The target was a type II haloacid dehalogenase from Sulfobacillus harzensis, a member of an enzyme family that removes halogens from small organic acids. Its binding site comprised a helix near the N-terminus, the loops flanking it, and neighbouring loop, strand and helix residues.

Target sequence: MNMSVSEAAMDRLMGAWNRPVPFPDAKPALQKLKGFSRVILSNGDEAMLSEGVAHSGLSPWLEDVLSVEPARHYKPHPQAYRQVLARYGVPRGEVWFVSSNGWDAAGASSFGFRSIWVNRRSQVRERLVAEPRKEVSNLVEAAEVIRAGV

The starting design was a helical minibinder of 65 residues: MTATERVRATFRRALLVLMRRYGLSEEDAAEIIEYGARHDPDFPIYLAWLLRDKGGDLSPILDLR

In silico complex, binder last:
């Protein structure tokens, strides 16, 4: 019998991606970083990101949501990260970058951002071109690192 | 091809690999991908990397539920 994927399963997955549920530490972390420019940089397109962020309830705590779409390059390509510099006009060494994805944290670190890897599941660190500046277990810990400046 | 179309294709391929290679039911496979998709807007890129650059080795995501 041919294995196939039902349309219902596909609609379920696309719906989940378009309607994210933030981890419980996301809002407290953003609140702890009041005073910083708090921005999302994602490989999703602009329409998807707009809907997802609105659904998440995090919009009041974010200054911007940036898609890589205008850069025509996905993370971890340097052109994707360069958008942050173009938008905010800051040196790359003054940008803190937080990601739960090791490839993203490494790409940001290689680009010159102060990268923090959020390792929620105690995963073994993959062989990386550039080490993240810090490894933490949740977003509140990431916010604490950023506020301490270390 | 739009970013959404690429994501849909990636999810479909990941579901098939989980079902065929790992013997999961559609429901169990969907639960795994749904968890990742719900909590990480860049999860489809990670899946695409596993599928393309790691030979379809989805063992790193089997515990997402």
């Amino acid at each position: 019998m041919n294995m196939s994927v039902s349309e219902a399963a596909m609609d379920r997955l696309m719906g989940a991606w378009n309607r994210p549920v933030p981890f419980p530490d996301a809002k407290p972390a953003l609140q702890k970083l009041k005073g910083f420019s708090r921005v999302i940089l994602s490989n999703g397109d602009e329409a998807m990101l707009s809907e997802g962020v609105a659904h998440s309830g995090l919009s009041p705590w974010l200054e911007d949501v940036l898609s890589v779409e205008p850069a025509r390059h996905y993370k971890p390509h340097p052109q994707a990260y360069r958008q942050v510099l173009a938008r905010y006009g800051v040196p790359r060494g003054e940008v803190w970058f937080v990601s739960s994805n090791g490839w993203d944290a490494a790409g940001a670190s290689s680009f010159g951002f102060r990268s923090i890897w959020v390792n929620r599941r105690s995963q073994v660190r993959e062989r990386l071109v550039a080490e993240p500046r810090k490894e933490v277990s949740n977003l509140v810990e990431a916010a604490e690192v950023i506020r301490a400046g270390v | 091809m739009t970013a959404t179309e690429r994501v849909r294709a990636t999810f479909r391929r990941a579901l098939l690999v989980l079902m065929r290679r790992y013997g999961l039911s559609e429901e169990d496979a969907a639960e795994i991908i749904e968890y990742g998709a719900r909590h990480d807007p860049d999860f489809p890129i990670y899946l695409a990397w596993l599928l393309r650059d790691k030979g379809g080795d989805l063992s790193p995501i089997l515990d997402l539920r």

None of these binders was made or assayed, so all structures and outcomes are predictions. Each variant was built from the best design so far, called the template, and compared with it. Mutations always refer to the binder.

## Variant 1: A30V/P41L

Binder A30, in helix 2, grazed target R12 and L13, while P41, in the following loop, grazed target W17 and S42. The double mutation ranked lower. The binder could not be placed reliably, leaving no contacts to show which change was responsible.

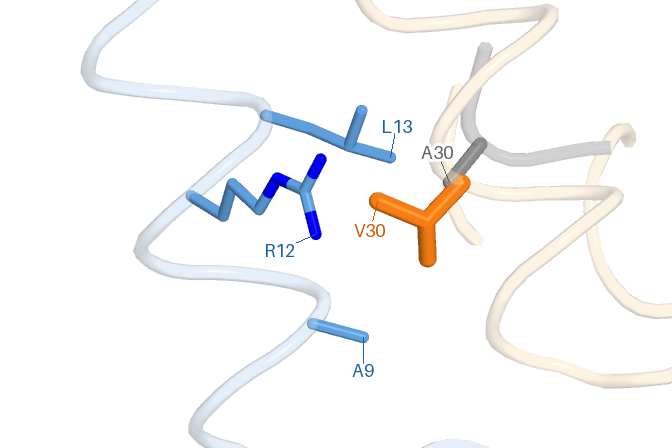
A30V is shown with the old side chain in gray, the new one in orange, and target A9, R12 and L13 in blue. The close-ups each come from a single predicted structure, whose polar contacts are dashed; the text goes by what most predictions agree on, which may be fewer bonds.

## Variant 2: L16M/I45E

L16 in helix 1 rested on target V5, and I45 in helix 3 on target N43 and W103. The ranking hardly moved, and the template was kept. Methionine only brushed target M3 and V5, while glutamate retained both of isoleucine's partners, perhaps through its methylene groups.

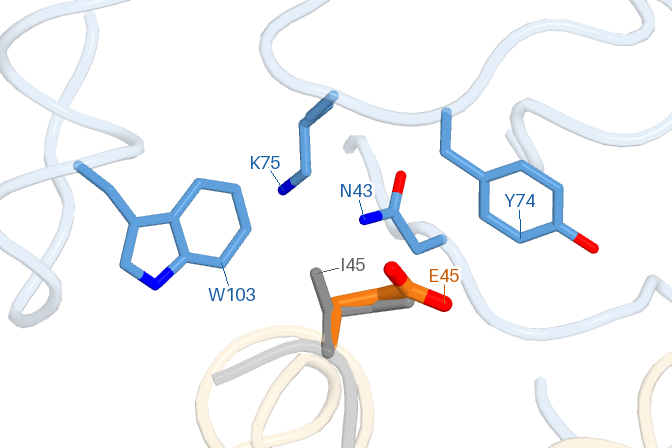
I45E is shown with target N43, Y74, K75 and W103.

## Variant 3: A37K

A37 in helix 2 lay against target W17. Lysine there was expected to hurt. No dependable binding geometry emerged, possibly because a long, charged side chain fitted poorly where a methyl group had met an aromatic ring.

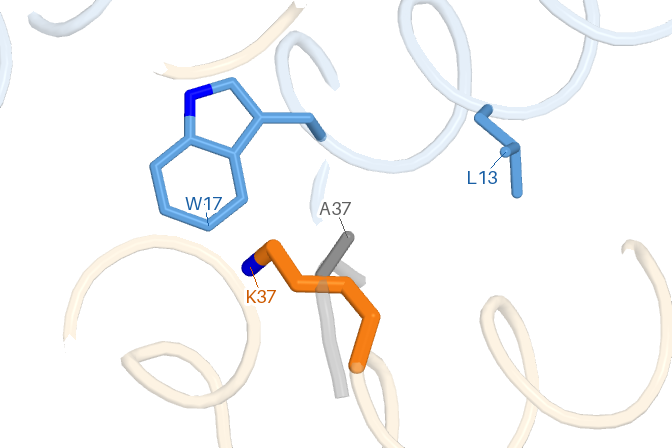
A37K appears beside target L13 and W17.

## Variant 4: A3Q/I45F

A3 in helix 1 touched target D45, and I45 sat against target N43 and W103. This pair ranked far higher and became the template.

Q3 hydrogen-bonded to target Y74 and the backbone of target N43, while F45 packed against target W17, N43 and G44. An amide can reach polar partners that alanine cannot, and an aromatic ring offers a broad packing face. Either or both could explain the gain.

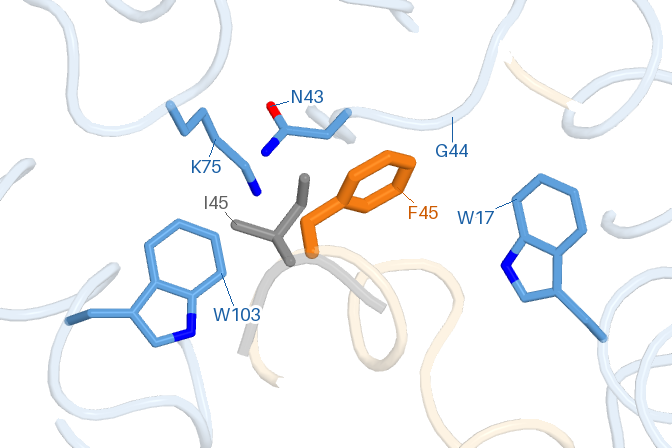
I45F is shown among target W17, N43, G44, K75 and W103.

## Variant 5: A37M

Methionine replaced the alanine facing target W17, and the design ranked lower. M37 reached target L13 and A16 as well, but binder Y35 left target F23 and binder D63 lost its salt bridge to target R121. The added bulk may have unsettled the fit elsewhere.

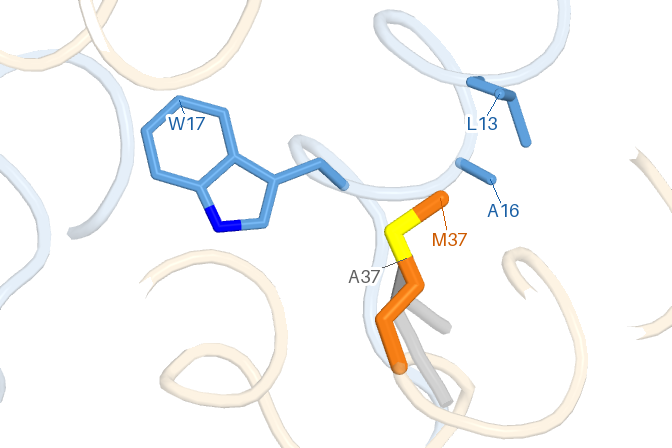
A37M is drawn with target L13, A16 and W17.

## Variant 6: P41L

In the template, loop residue P41 made a backbone hydrogen bond to target W17 and touched target L49. Leucine was expected to help greatly, and it was carried forward.

L41 kept both contacts and added target P20, I40 and M48, apparently filling a hydrophobic pocket better than proline. This cast suspicion on A30V in variant 1, although that template had been different.

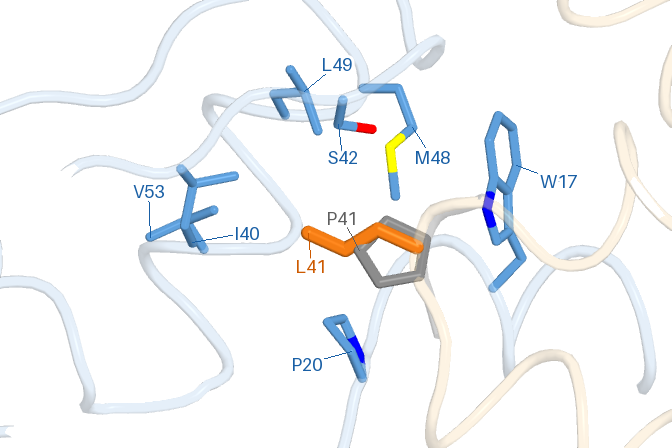
P41L is shown among target W17, P20, I40, M48 and L49.

## Variant 7: A37Q/F45G

Both original residues contacted target W17, and F45 also met target N43, G44 and Y74. The variant ranked far lower, with no reliable placement on the target. Crowding at position 37, loss of the ring and glycine's tendency to weaken helices could all have contributed.

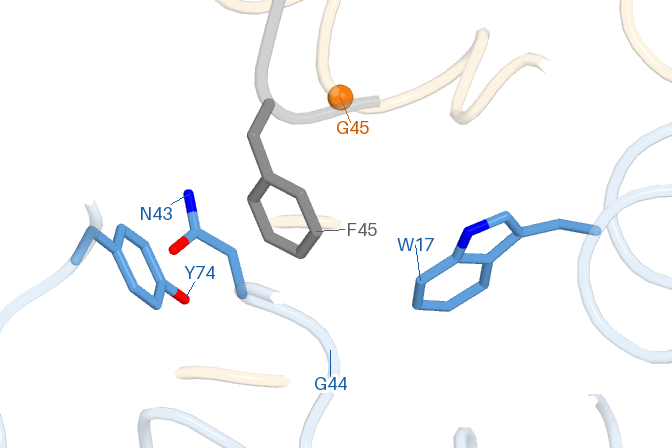
F45G is laid onto the template's pose beside target W17, N43, G44 and Y74.

## Variant 8: R8L/D42Y

R8 in helix 1 formed salt bridges with target E7 and D11 and lay along target M10 and M14. Loop residue D42 paired with target K75 and hydrogen-bonded to target S42 and the N43 backbone. Replacing both was expected to hurt badly. The resulting complex was too uncertain to interpret, but neither new side chain could have supplied those salt bridges.

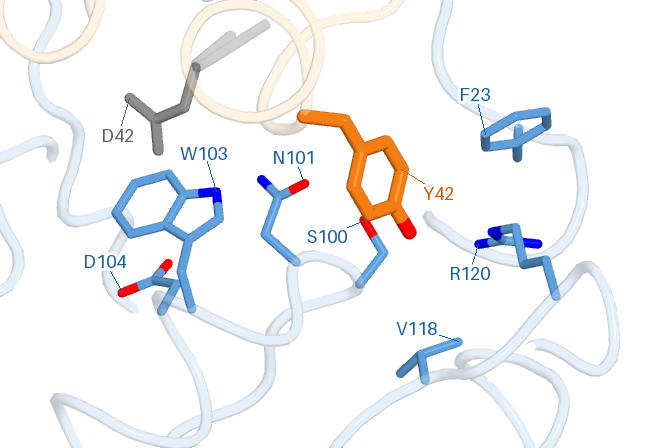
D42Y is overlaid on the template's pose near target F23, N101, W103 and D104.

## Variant 9: Q3E/L41P

Q3 hydrogen-bonded to target Y74 and the backbone of target N43 and D45, while L41 occupied the hydrophobic pocket. Together the mutations ranked lower. E3 kept the bond to target Y74 but lost both backbone bonds, perhaps because a carboxylate cannot donate hydrogen bonds. Proline gave up the pocket contacts, so either loss might have mattered.

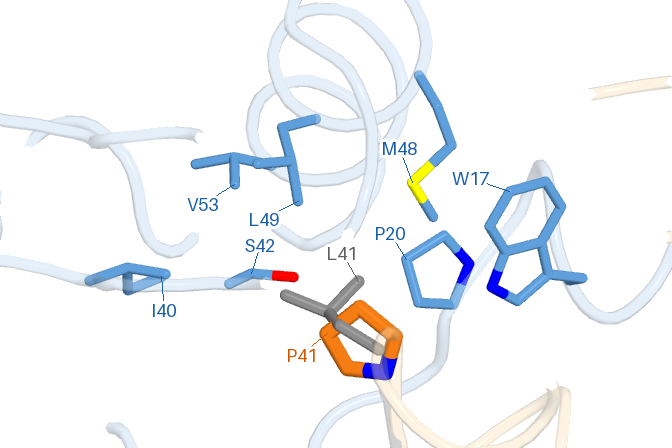
L41P appears with target W17, P20, I40, M48 and L49.

## Variant 10: A30L

A30 made only glancing contact with target R12 and L13. With leucine in its place, the design ranked lower. L30 packed against both and against target A9, but binder E26 lost its contact with that alanine and its hydrogen bonds to target S6. As may have happened with valine, a larger residue seemingly crowded the helices.

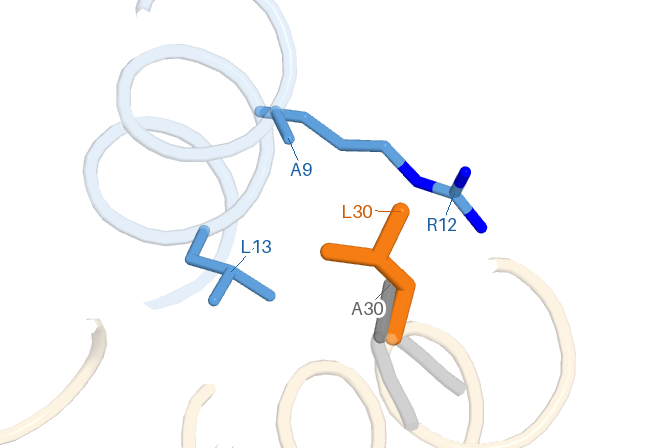
A30L is shown beside target A9, R12 and L13.

## Variant 11: L16K

Lysine replaced the leucine resting on target V5, a change expected to hurt. K16 lay against target M3 instead. Since methionine had been tolerated in variant 2, charge beside this nonpolar stretch was a plausible cause.

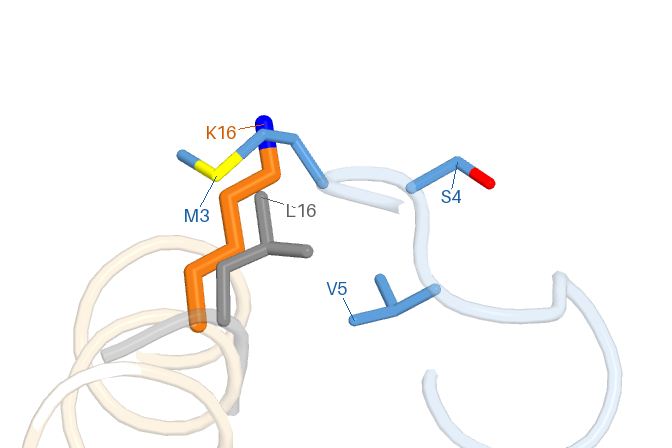
L16K is drawn with target M3, S4 and V5.

## Variant 12: Y35L/A37Y

In helix 2, Y35 leaned on target F23 and A37 on target W17. This combination ranked far lower. L35 made no lasting contact, whereas Y37 touched target L13, A16 and W17 and hydrogen-bonded to the L13 backbone. Binder R8 and E27 lost salt bridges to target D11 and R12, respectively. Bulk at position 37 again looked disruptive, though its effect could not be separated from losing Y35.

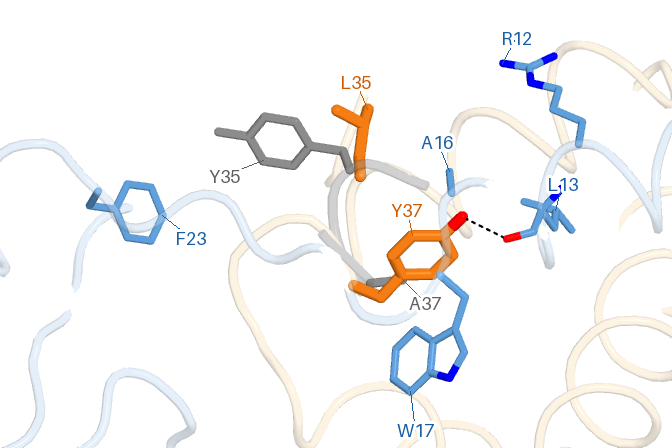
Y35L/A37Y is shown with target R12, L13, A16, W17 and F23.

## Variant 13: V7M

V7 in helix 1 nestled against target M14 and W17. Methionine ranked lower. It additionally reached target M48, but binder L41 lost contact with target P20 and M48, and binder F45 with target W17. The longer chain probably competed with its own neighbours for space.

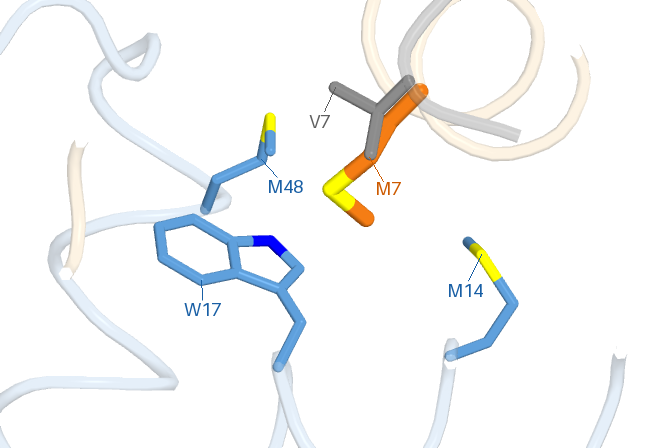
V7M appears beside target M14, W17 and M48.

## Variant 14: E31Q

E31 in helix 2 only skimmed target R12. Removing its charge left the ranking essentially level, and the template stayed. Glutamine skimmed the same arginine, suggesting that this position contributed little.

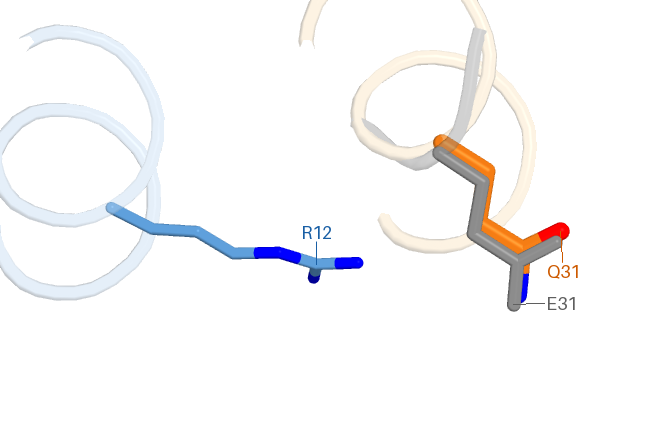
E31Q is shown next to target R12.

## Variant 15: F45L

Leucine replaced the ring that packed against target W17, N43, G44 and Y74. The mutation was expected to hurt severely. The binder shifted, leaving L45 in faint contact with target Q123 and costing binder Q3 its bonds to the target backbone. This single change suggested that phenylalanine helped hold the whole binder in position.

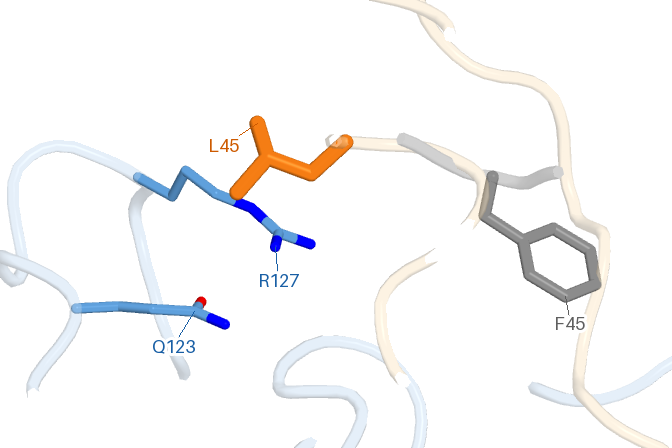
F45L is shown near target Q123 and R127, with the old binder laid onto the new pose.

## Variant 16: T4S/E27Q

T4 in helix 1 brushed target M14, and E27 in helix 2 formed a salt bridge with target R12. The variant ranked about the same and was not adopted. Serine kept the light contact, while glutamine merely grazed the arginine. That bridge seemed dispensable, perhaps because binder E34 also paired with target R12.

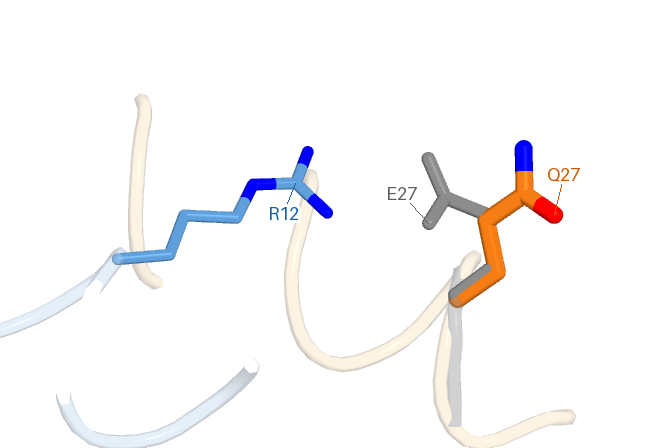
E27Q is drawn beside target R12.

## Variant 17: E34V

E34 in helix 2 both packed against target R12 and paired with its charge. Valine ranked lower despite touching target R12, L13 and A16. The extra nonpolar contact apparently did not repay the lost salt bridge and the contacts shed by binder Q3 and L41.

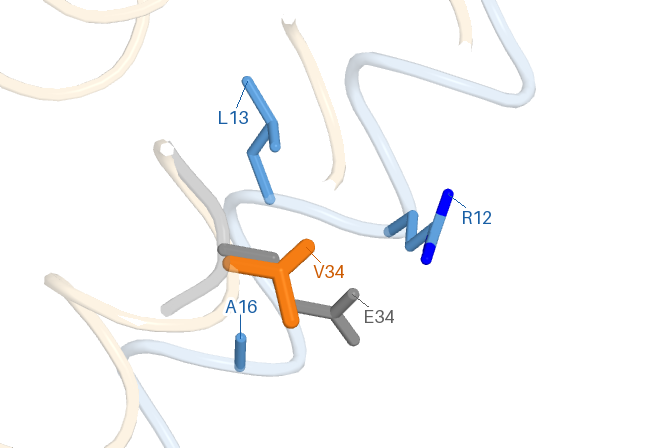
E34V appears with target R12, L13 and A16.

## Variant 18: R20K

R20 in helix 1 scarcely reached target M3. Exchanging it for lysine was expected to hurt. K20 packed against that methionine and binder L16 gained target S4, so the contacts did not explain the result.

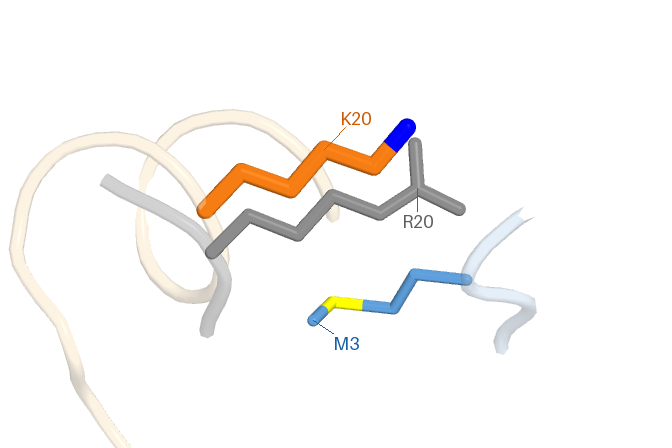
R20K is shown beside target M3.

## Variant 19: E34Q/F45L

E34 formed its salt bridge with target R12, and F45 lay against target W17, N43, G44 and Y74. The double mutant ranked far lower. Q34 exchanged the bridge for a hydrogen bond, while L45 touched target N43, Y74 and W103 but missed W17 and G44. Given variant 15, losing the ring may have been enough to cause the drop.

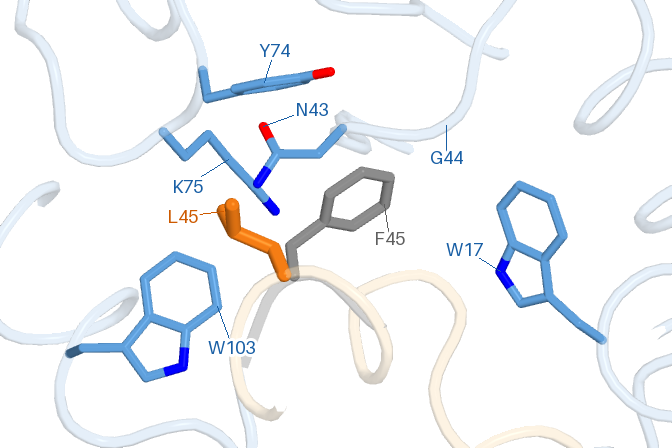
F45L is drawn among target W17, N43, G44, Y74 and W103.

## What the target wanted

The best design was variant 6, which carried A3Q/P41L/I45F, ranked far higher than the start and had a confidently predicted interface.

Its sequence was: MTQTERVRATFRRALLVLMRRYGLSEEDAAEIIEYGARHDLDFPFYLAWLLRDKGGDLSPILDLR

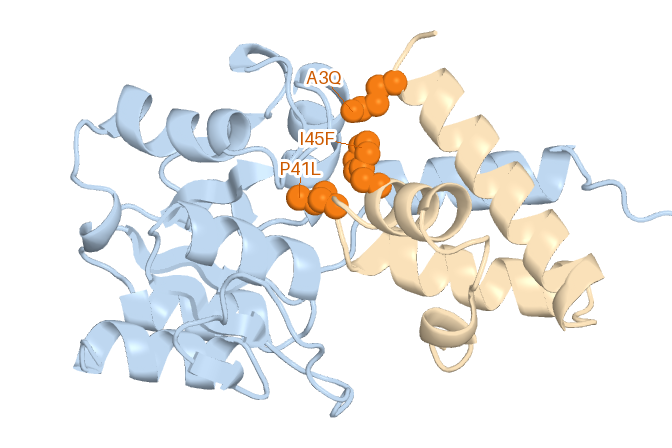
The whole complex is shown with the target in pale blue, the binder in pale orange and the A3Q/P41L/I45F side chains as orange spheres.

The predictions favored a hydrophobic cluster around target W17, formed by binder V7, F11, A37, P44 and F45. The clearest preferences were for an aromatic ring at position 45 and for leucine at 41, in the pocket lined by target P20, I40, M48 and L49. A nonpolar residue also suited position 16, beside target V5.

Around this core, the favored design had polar partners: Q3 for the target backbone and Y74, R8 for target E7 and D11, E34 for target R12, and D42 for target K75. Of these, only E34 was changed alone, so the evidence for the others was less direct. Charges at binder positions 27 and 31 appeared optional.

The predictions disfavored enlarging binder V7, A30 or A37, placing lysine at 16 or 20, and removing the ring at 45. Where the fit was already close, larger side chains often gained local contacts while costing others across the interface.